The site to be bound on this CENP-V/GFA domain-containing protein is largely polar, rich in acidic side chains and built mostly from loops. A binder has to replace the water around those groups with well-placed hydrogen bonds and salt bridges, while using the few hydrophobic side chains on offer. Here the binder is an antibody Fv, with VH and VL each numbered sequentially.

Target sequence: MAAPTSSSSTATCHCKAIKLTFPTPTEKLNECHCNICRRYGALWAYYNPKDVQIEGPKTDTYQYGEKNNDFHRCPKCGCMTHWTDAKDENPTEMGVNCNMLEKEELRRLERTVDENGDAPQFKVNNVPDEHGP

Starting Fv: VH: EVQLLESGGGLVQPGGSLRLSCAASGFTYSVYSMMWVRQAPGKGLEWVSGIINSDGRLVYADSVKGRFTISRDNSKNTLYLQMNSLRAEDTAVYYCAYMVWGDDSGGESTIWGQGTMVTVSS VL: DIQMTQSPSTLSASVGDRVTITCRASQSVFFKLAWYQQKPGKAPKLLIYKAAKLQSGVPSRFSGSGSGTEFTLTISSLQPDDFATYYCQQAFNGYTFGQGTKVEIK

Modelled complex:
Amino acid sequence: MAAPTSSSSTATCHCKAIKLTFPTPTEKLNECHCNICRRYGALWAYYNPKDVQIEGPKTDTYQYGEKNNDFHRCPKCGCMTHWTDAKDENPTEMGVNCNMLEKEELRRLERTVDENGDAPQFKVNNVPDEHGP
Amino acid sequence: EVQLLESGGGLVQPGGSLRLSCAASGFTYSVYSMMWVRQAPGKGLEWVSGIINSDGRLVYADSVKGRFTISRDNSKNTLYLQMNSLRAEDTAVYYCAYMVWGDDSGGESTIWGQGTMVTVSS
Amino acid sequence: DIQMTQSPSTLSASVGDRVTITCRASQSVFFKLAWYQQKPGKAPKLLIYKAAKLQSGVPSRFSGSGSGTEFTLTISSLQPDDFATYYCQQAFNGYTFGQGTKVEIK
Repeated sequence: MAAPTSSSSTATCHCKAIKLTFPTPTEKLNECHCNICRRYGALWAYYNPKDVQIEGPKTDTYQYGEKNNDFHRCPKCGCMTHWTDAKDENPTEMGVNCNMLEKEELRRLERTVDENGDAPQFKVNNVPDEHGP
Repeated sequence: EVQLLESGGGLVQPGGSLRLSCAASGFTYSVYSMMWVRQAPGKGLEWVSGIINSDGRLVYADSVKGRFTISRDNSKNTLYLQMNSLRAEDTAVYYCAYMVWGDDSGGESTIWGQGTMVTVSS
Repeated sequence: DIQMTQSPSTLSASVGDRVTITCRASQSVFFKLAWYQQKPGKAPKLLIYKAAKLQSGVPSRFSGSGSGTEFTLTISSLQPDDFATYYCQQAFNGYTFGQGTKVEIK
């Protein structure tokens, strides 16, 4: 298919084996602070999968909790590059980790902090009894 | 089979305190978040407080910060809302709600209790 | 708190009508938006989550769209069971609701 409109961005893992091409973000990036995303250093832009081109070797994936998402990483250097829906046969969204953009492009993008997260980790009876600030 | 049951509502004078309880039973789902939501008579829904299960953070609406405290007792499978310094505008039905993932290929769901009435009046 | 503004506040419609309700967020909530239906004396019922995903058991005449700051709930052909109040709720930072849209019989 034709390239995205007049503005597109390219991101890569550190070793350059995985390359993603997608429309240049026009919204603030989502800096997710949930337990998995903070460990990966995730900074999300969201797209319909049909709008994201992914080149390179087959990624390794990680799932946890209810296994709703595949978190993809480069099999060589380990950079986590994107997530895809693991259960929906016709997904309408995926996430691109924009920390894979070149530094100068990333510097021009604004971000906002995601305080809620969306990765449930336990059944009801495992909720902690007490929480600090 | 999955049930949330609120209790602890009642009539209280301004400046008073109440503790609401929400007992959970029959759950086999993964809990995404737990929250308290209130609805004043004839008015819309207002989120009050929640627990974010991914990291256990406690979150509060601006209108209740410093006065209300959310907590949970795992041994009793019970969510609490401690309400202090109550005001007339806190008068509402208080619902607890659990946002959950289904245990099959189902999506998100929200499970609600039946609500408990809190009236703050002289 | 993120402010959620619904439009219209009240809507009169007939069975068979196409109904559209909009919800605007004071800042981007990305796709993290839910729609609820509530009838008098009952707890709310989830219809749509993640802006556009239909909850299990909800009729296909309900649909959601939007992302960022602007969202729409559409009922393609209104049925008698659909006269109710509808709320949007953001799930990005806290869980604030819109003020509600009451759908009434014309």

All structures and binding changes are computed predictions, not measurements. Each mutant is made from the working design, meaning the best one so far. At first that is the starting Fv, which has no reliable placement on the target.

## Mutant 1

With VH R57K + VL K32E, predicted affinity worsens. The first mutation keeps a positive charge in CDR-H2, and the second reverses one in CDR-L1. Neither design docks convincingly, so no contact explains the loss.

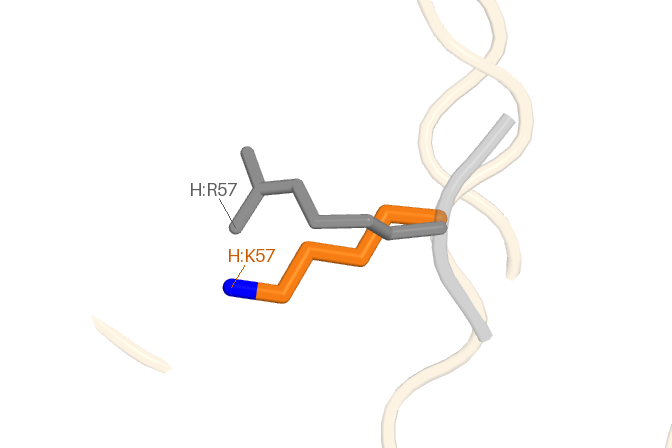
VH R57K, with the old side chain gray and the new one orange; target residues, blue in close-ups, are too distant to appear here. Dashes in these pictures mark polar contacts in a single prediction; the text follows the consensus of the predictions, so the two can differ.

## Mutant 2

VH V31S + VH L58F seems binding-neutral in the prediction. Making CDR-H1 more polar and adding a ring to CDR-H2 leaves the pose unresolved, and neither mutation is kept.

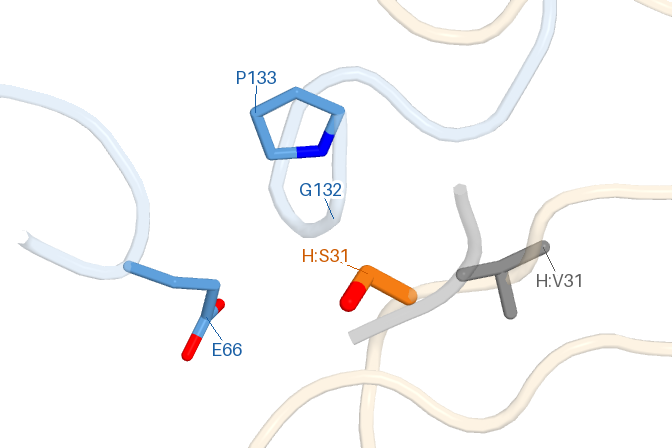
VH V31S with target Glu66, Gly132 and Pro133.

## Mutant 3

According to the prediction, VH S54M + VH W101S binds about as well as the working design. A pose does emerge, with VH Met54 against target Gln121 and VH Ser101 against target Glu66, but without a gain the pair is dropped.

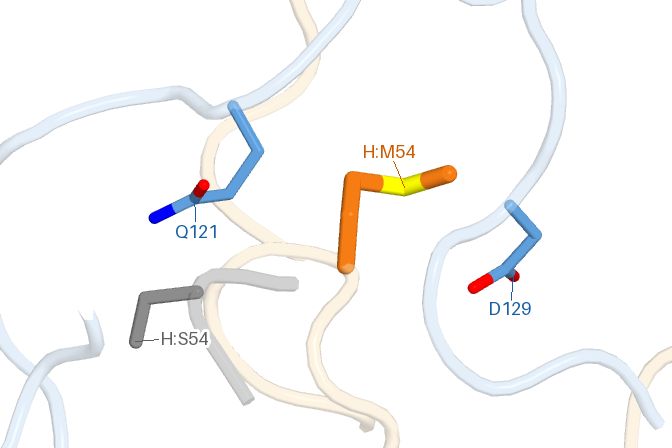
VH S54M with target Gln121 and Asp129.

## Mutant 4

VH Y32M + VL F31L + VL K50P is expected to associate less readily than the working design. Two aromatic rings disappear and a proline constrains CDR-L2, but with no dependable pose the cause stays open.

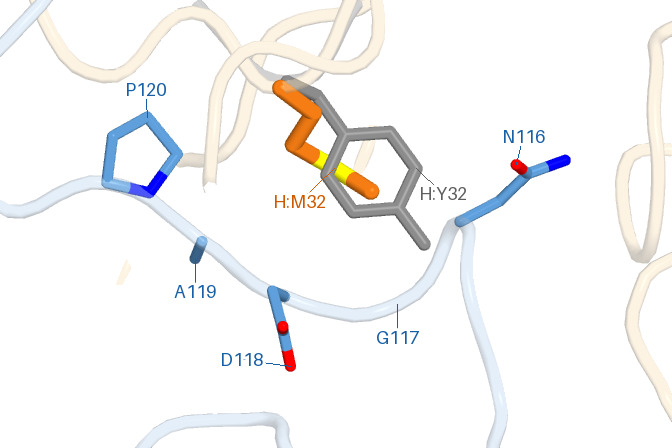
VH Y32M with target Asn116 through Pro120.

## Mutant 5

Next is VH S54N + VL F92H + VL Y95V, which leaves predicted binding about the same. CDR-H2 gains an amide and CDR-L3 loses aromatic bulk. The placement remains uncertain, and nothing is kept.

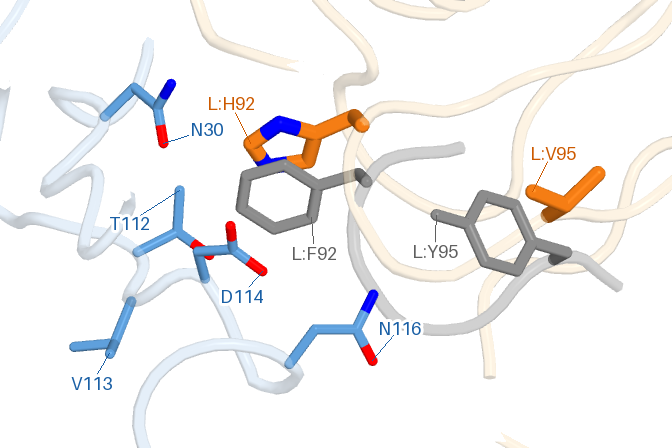
VL F92H + VL Y95V with target Asn30, Thr112, Asp114 and Asn116.

## Mutant 6

With VH Y32S + VH R57N + VL F30E, computed affinity falls. Two rings give way to polar groups, and the Fv becomes more negative. That may suit an acidic site poorly, though no trustworthy pose supports the idea.

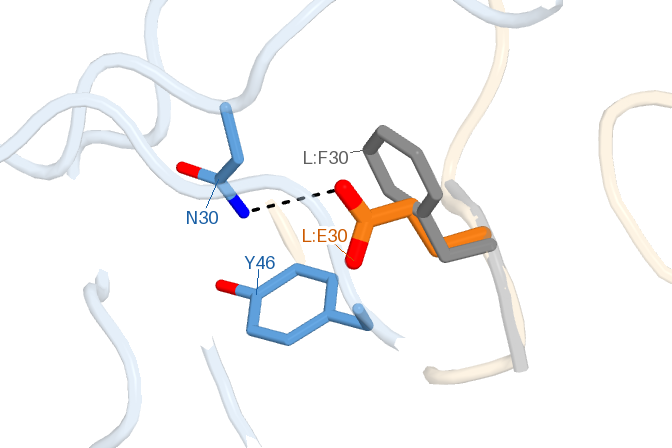
VL F30E with target Asn30 and Tyr46.

## Mutant 7

VH T28V + VL F31W seems to hurt modelled binding. Removing a hydroxyl from CDR-H1 and enlarging a ring in CDR-L1 yields no interpretable interface. The starting Fv remains the working design.

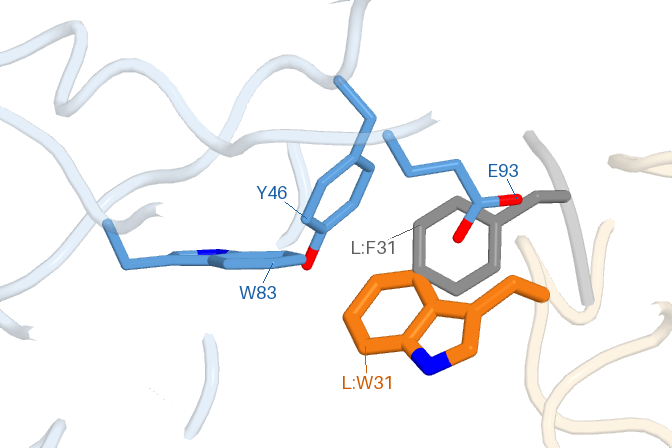
VL F31W with target Tyr46, Trp83 and Glu93.

## Mutant 8

According to the prediction, VH M99K + VH D103P binds better, and it becomes the working design. The Fv now settles into a pose, yet neither new residue holds a steady contact with the target. The benefit may be indirect: proline could stiffen CDR-H3, and both mutations make the loop less negative.

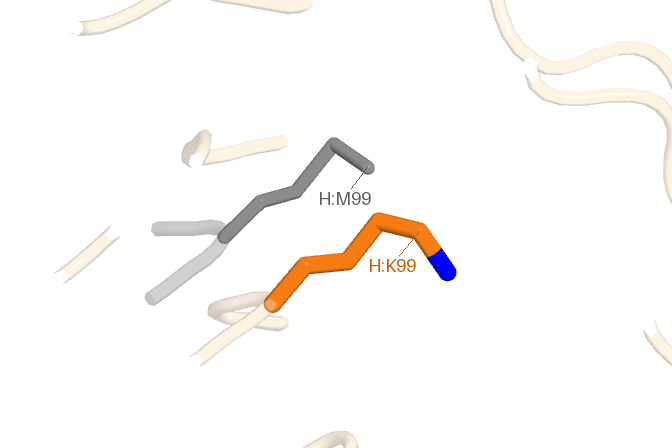
VH M99K, with no target residue near enough to show.

## Mutant 9

VH S33V + VH G102D is expected to associate less readily and is discarded. Neither original residue engages the target consistently, but the mutant loses its defined pose. Altered loop shape is a possible cause, since valine adds branching and aspartate restricts a backbone that glycine leaves free.

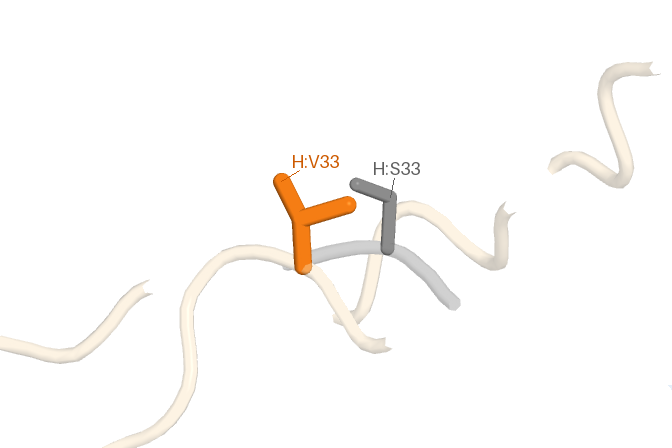
VH S33V, with no target residue near enough to show.

## Mutant 10

Consider VH R57L + VH W101R, which helps predicted binding and is carried forward. VH Arg57 only grazes target Asn116, whereas leucine rests against Glu115. VH Trp101 lies against target Glu66 and Asn68; arginine keeps the Asn68 contact and adds a salt bridge to Asp85. VL Lys53 meanwhile leaves Asp85 for target Thr92 and the Asn90 backbone. A cation plausibly suits this acidic patch, though either mutation could supply the gain.

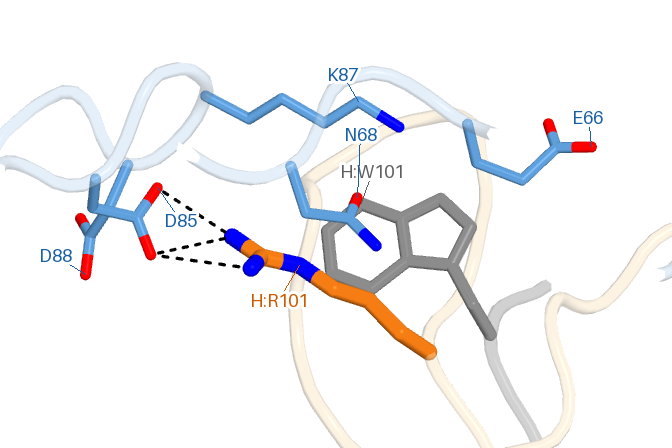
VH W101R with target Glu66, Asn68 and Asp85.

## Mutant 11

With VH S54Y + VH R101N + VL K50L, predicted affinity worsens, so the set is dropped. VH Arg101 and VL Lys50 both give up salt bridges to target Asp85, leaving an asparagine that hydrogen-bonds to Asn68 and a leucine that skims Glu93. VH Tyr54 loses serine's backbone hydrogen bond to target Gln121. In the shifted pose, VL Lys53 returns to Asp85 and VH Tyr32 bonds to Asn68, apparently too little compensation.

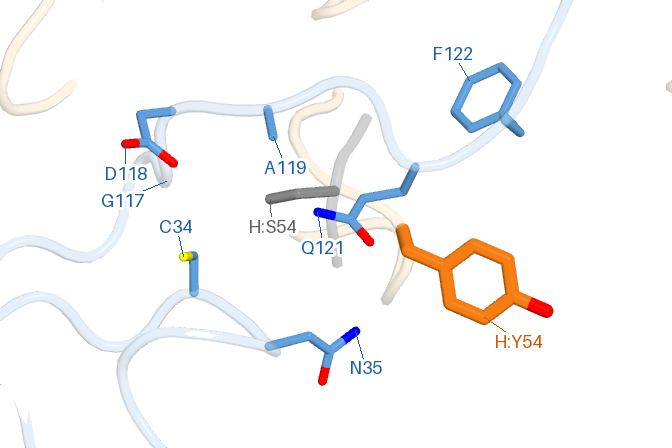
VH S54Y with target Cys34, Asn35 and Gln121.

## Mutant 12

VH G102D + VH S105T + VL A91Q seems to help predicted binding greatly and becomes the working design. The mutated residues' own contacts do not explain it. VH Asp102 has no stable partner, VH Thr105 brushes target Lys87 as serine does, and VL Gln91 loses alanine's backbone hydrogen bond to target Asn116.

The gain may arise elsewhere: VH Tyr32 now hydrogen-bonds to target Glu66 and Asn68, and VH Met34 meets target Phe122. VH G102D also appears in the unsuccessful mutant 9, a reminder that a combination's outcome does not judge each member.

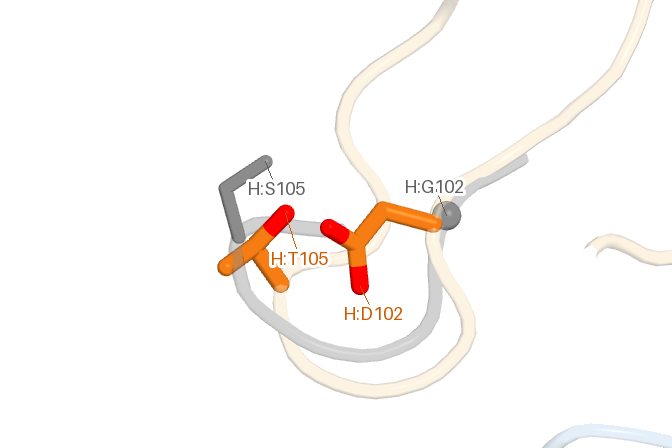
VH S105T + VH G102D, with no target residue near enough to show.

## Mutant 13

According to the prediction, VH N53G + VL K32M + VL Y95F binds worse, and it is not kept. Glycine loses the hydrogen bonds from VH Asn53 to target Gln121 and the Glu115 backbone. VL Met32 trades lysine's salt bridge with target Asp114 for packing against Tyr46, while VL Phe95 scarcely reaches Asn116. The pose moves, and VH Tyr32 loses its bonds to Glu66 and Asn68. Packing seems a poor substitute for these polar pairings.

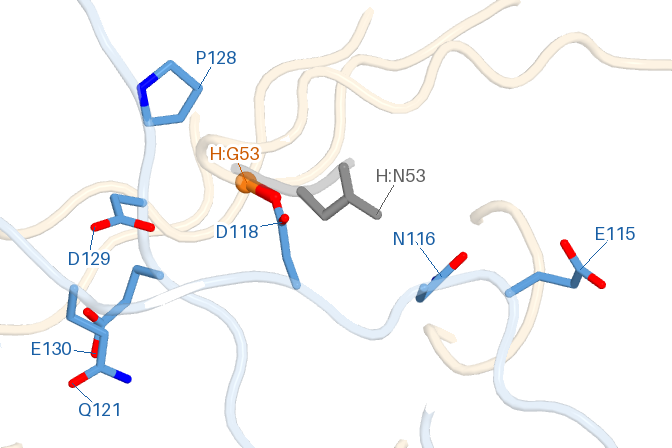
VH N53G with target Glu115, Gln121 and Asp129.

## Mutant 14

VH S54T + VL S28F + VL F31W is expected to associate far less readily and is rejected. Locally it looks attractive. VH Thr54 adds hydrogen bonds to target Ala119 and Gln121, and VL Trp31 keeps phenylalanine's packing while bonding to target Glu93. However, VL Phe28 replaces serine's hydrogen bond to target Glu27 with packing against Glu27 and Lys28. The pose also shifts, taking VH Val31 off target Phe122 and breaking the VH Tyr32 bonds. Those losses probably outweigh the additions.

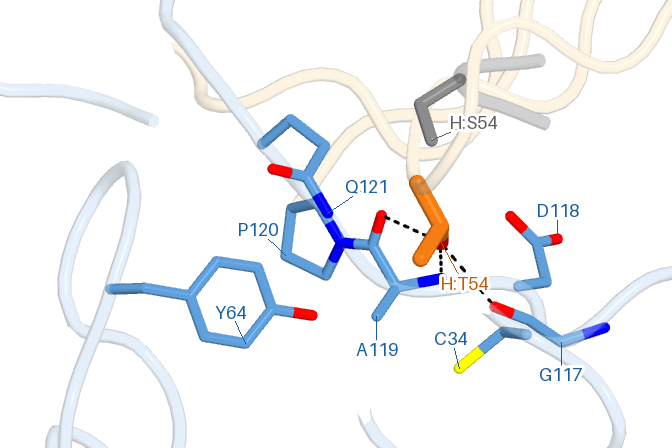
VH S54T with target Cys34, Ala119 and Gln121.

## Mutant 15

Take VH S30Y + VH R101N + VH D104W, which badly hurts predicted binding and is dropped. VH Tyr30 exchanges serine's hydrogen bond to target Glu66 for bonds to Lys123 and Asp129. VH Arg101, by now paired with target Asp118, loses that salt bridge on becoming asparagine. VH Trp104 finds no lasting partner, and neighbouring Pro103 loses its backbone bond to target Lys87. The missing cation is a suspect, as in mutant 11, but is never tested alone.

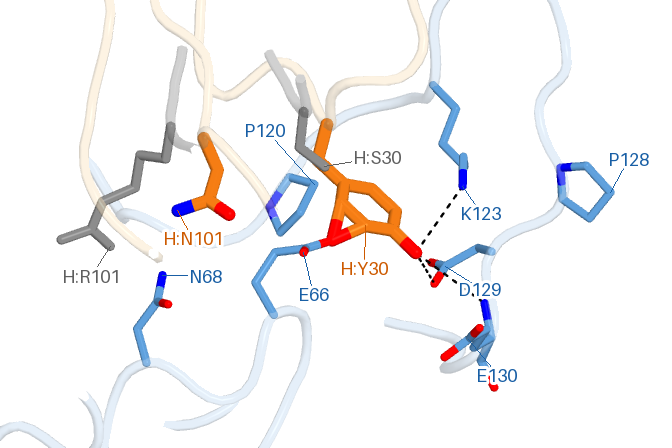
VH S30Y + VH R101N with target Glu66, Asn68, Lys123 and Asp129.

## Mutant 16

With VH S30D + VH S54N + VL S28F, computed affinity declines and the working design stands. VH Asp30 forms salt bridges to target Lys87 and Lys123, but puts a negative charge beside Glu66, serine's hydrogen-bond partner. VH Asn54 adds bonds to target Tyr64, Ala119 and Gln121, while VL Phe28 again forfeits the Glu27 bond. The pose shifts and VH Tyr32 and Asn53 lose hydrogen bonds, suggesting that the new contacts come at the expense of better ones.

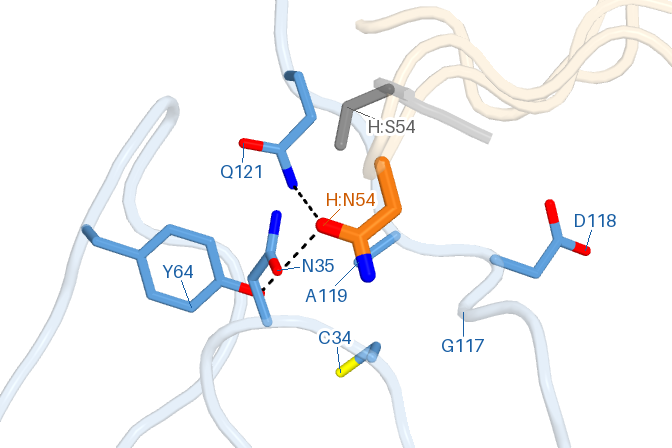
VH S54N with target Tyr64, Ala119 and Gln121.

## Mutant 17

VH M34P + VH D55E + VL A52V seems to help modelled binding and is kept. VH Pro34 preserves methionine's contact with target Phe122. VH Asp55 hardly reaches target Asn35, whereas glutamate, one methylene longer, forms a salt bridge with Arg38. VL Val52 packs against target Thr92, where alanine has no steady contact. VH Ala24 takes over from Val31 against target Val124, and VH Ile52 meets target Glu115. These modest extensions plausibly help, though their shares cannot be separated.

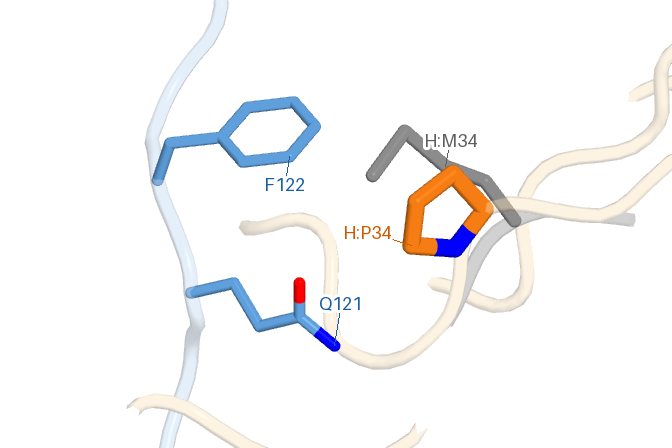
VH M34P with target Gln121 and Phe122.

## The resulting design

Mutant 17 is the best overall, with a confidently modelled interface and far better predicted binding than the start. It carries M34P + D55E + R57L + M99K + W101R + G102D + D103P + S105T in VH and A52V + A91Q in VL.

Final Fv: VH: EVQLLESGGGLVQPGGSLRLSCAASGFTYSVYSPMWVRQAPGKGLEWVSGIINSEGLLVYADSVKGRFTISRDNSKNTLYLQMNSLRAEDTAVYYCAYKVRDPDTGGESTIWGQGTMVTVSS VL: DIQMTQSPSTLSASVGDRVTITCRASQSVFFKLAWYQQKPGKAPKLLIYKAVKLQSGVPSRFSGSGSGTEFTLTISSLQPDDFATYYCQQQFNGYTFGQGTKVEIK

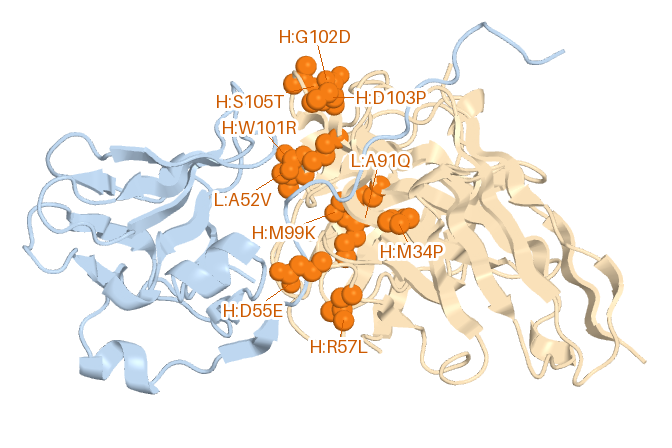
The final complex, with the target pale blue, the Fv pale orange and side chains that differ from the start as orange spheres.

## What the target wants

The predictions favor matched polar contacts around a small hydrophobic anchor. Target Phe122 is met by VH Val31, Pro34, Arg72 and Tyr98, and target Tyr46 by VL Phe30 and Phe31. Tyrosine at VH 32 bonds to target Glu66 and Asn68, while asparagine at VH 53 holds Glu115 and Gln121. The favored charges have specific target partners: VH Arg101 with Asp118, VL Lys32 with Asp114, VL Lys53 with Asp88, and VH Glu55 with Arg38.

Because every mutant combines mutations, advice on single positions is inference. The predictions favor keeping small serines at VH 30, VH 54 and VL 28, and phenylalanine at VL 31. They argue against neutralizing VH 101 or VL 32, placing an acid beside target Glu66, and adding local contacts at the cost of pulling VH Tyr32 from its partners.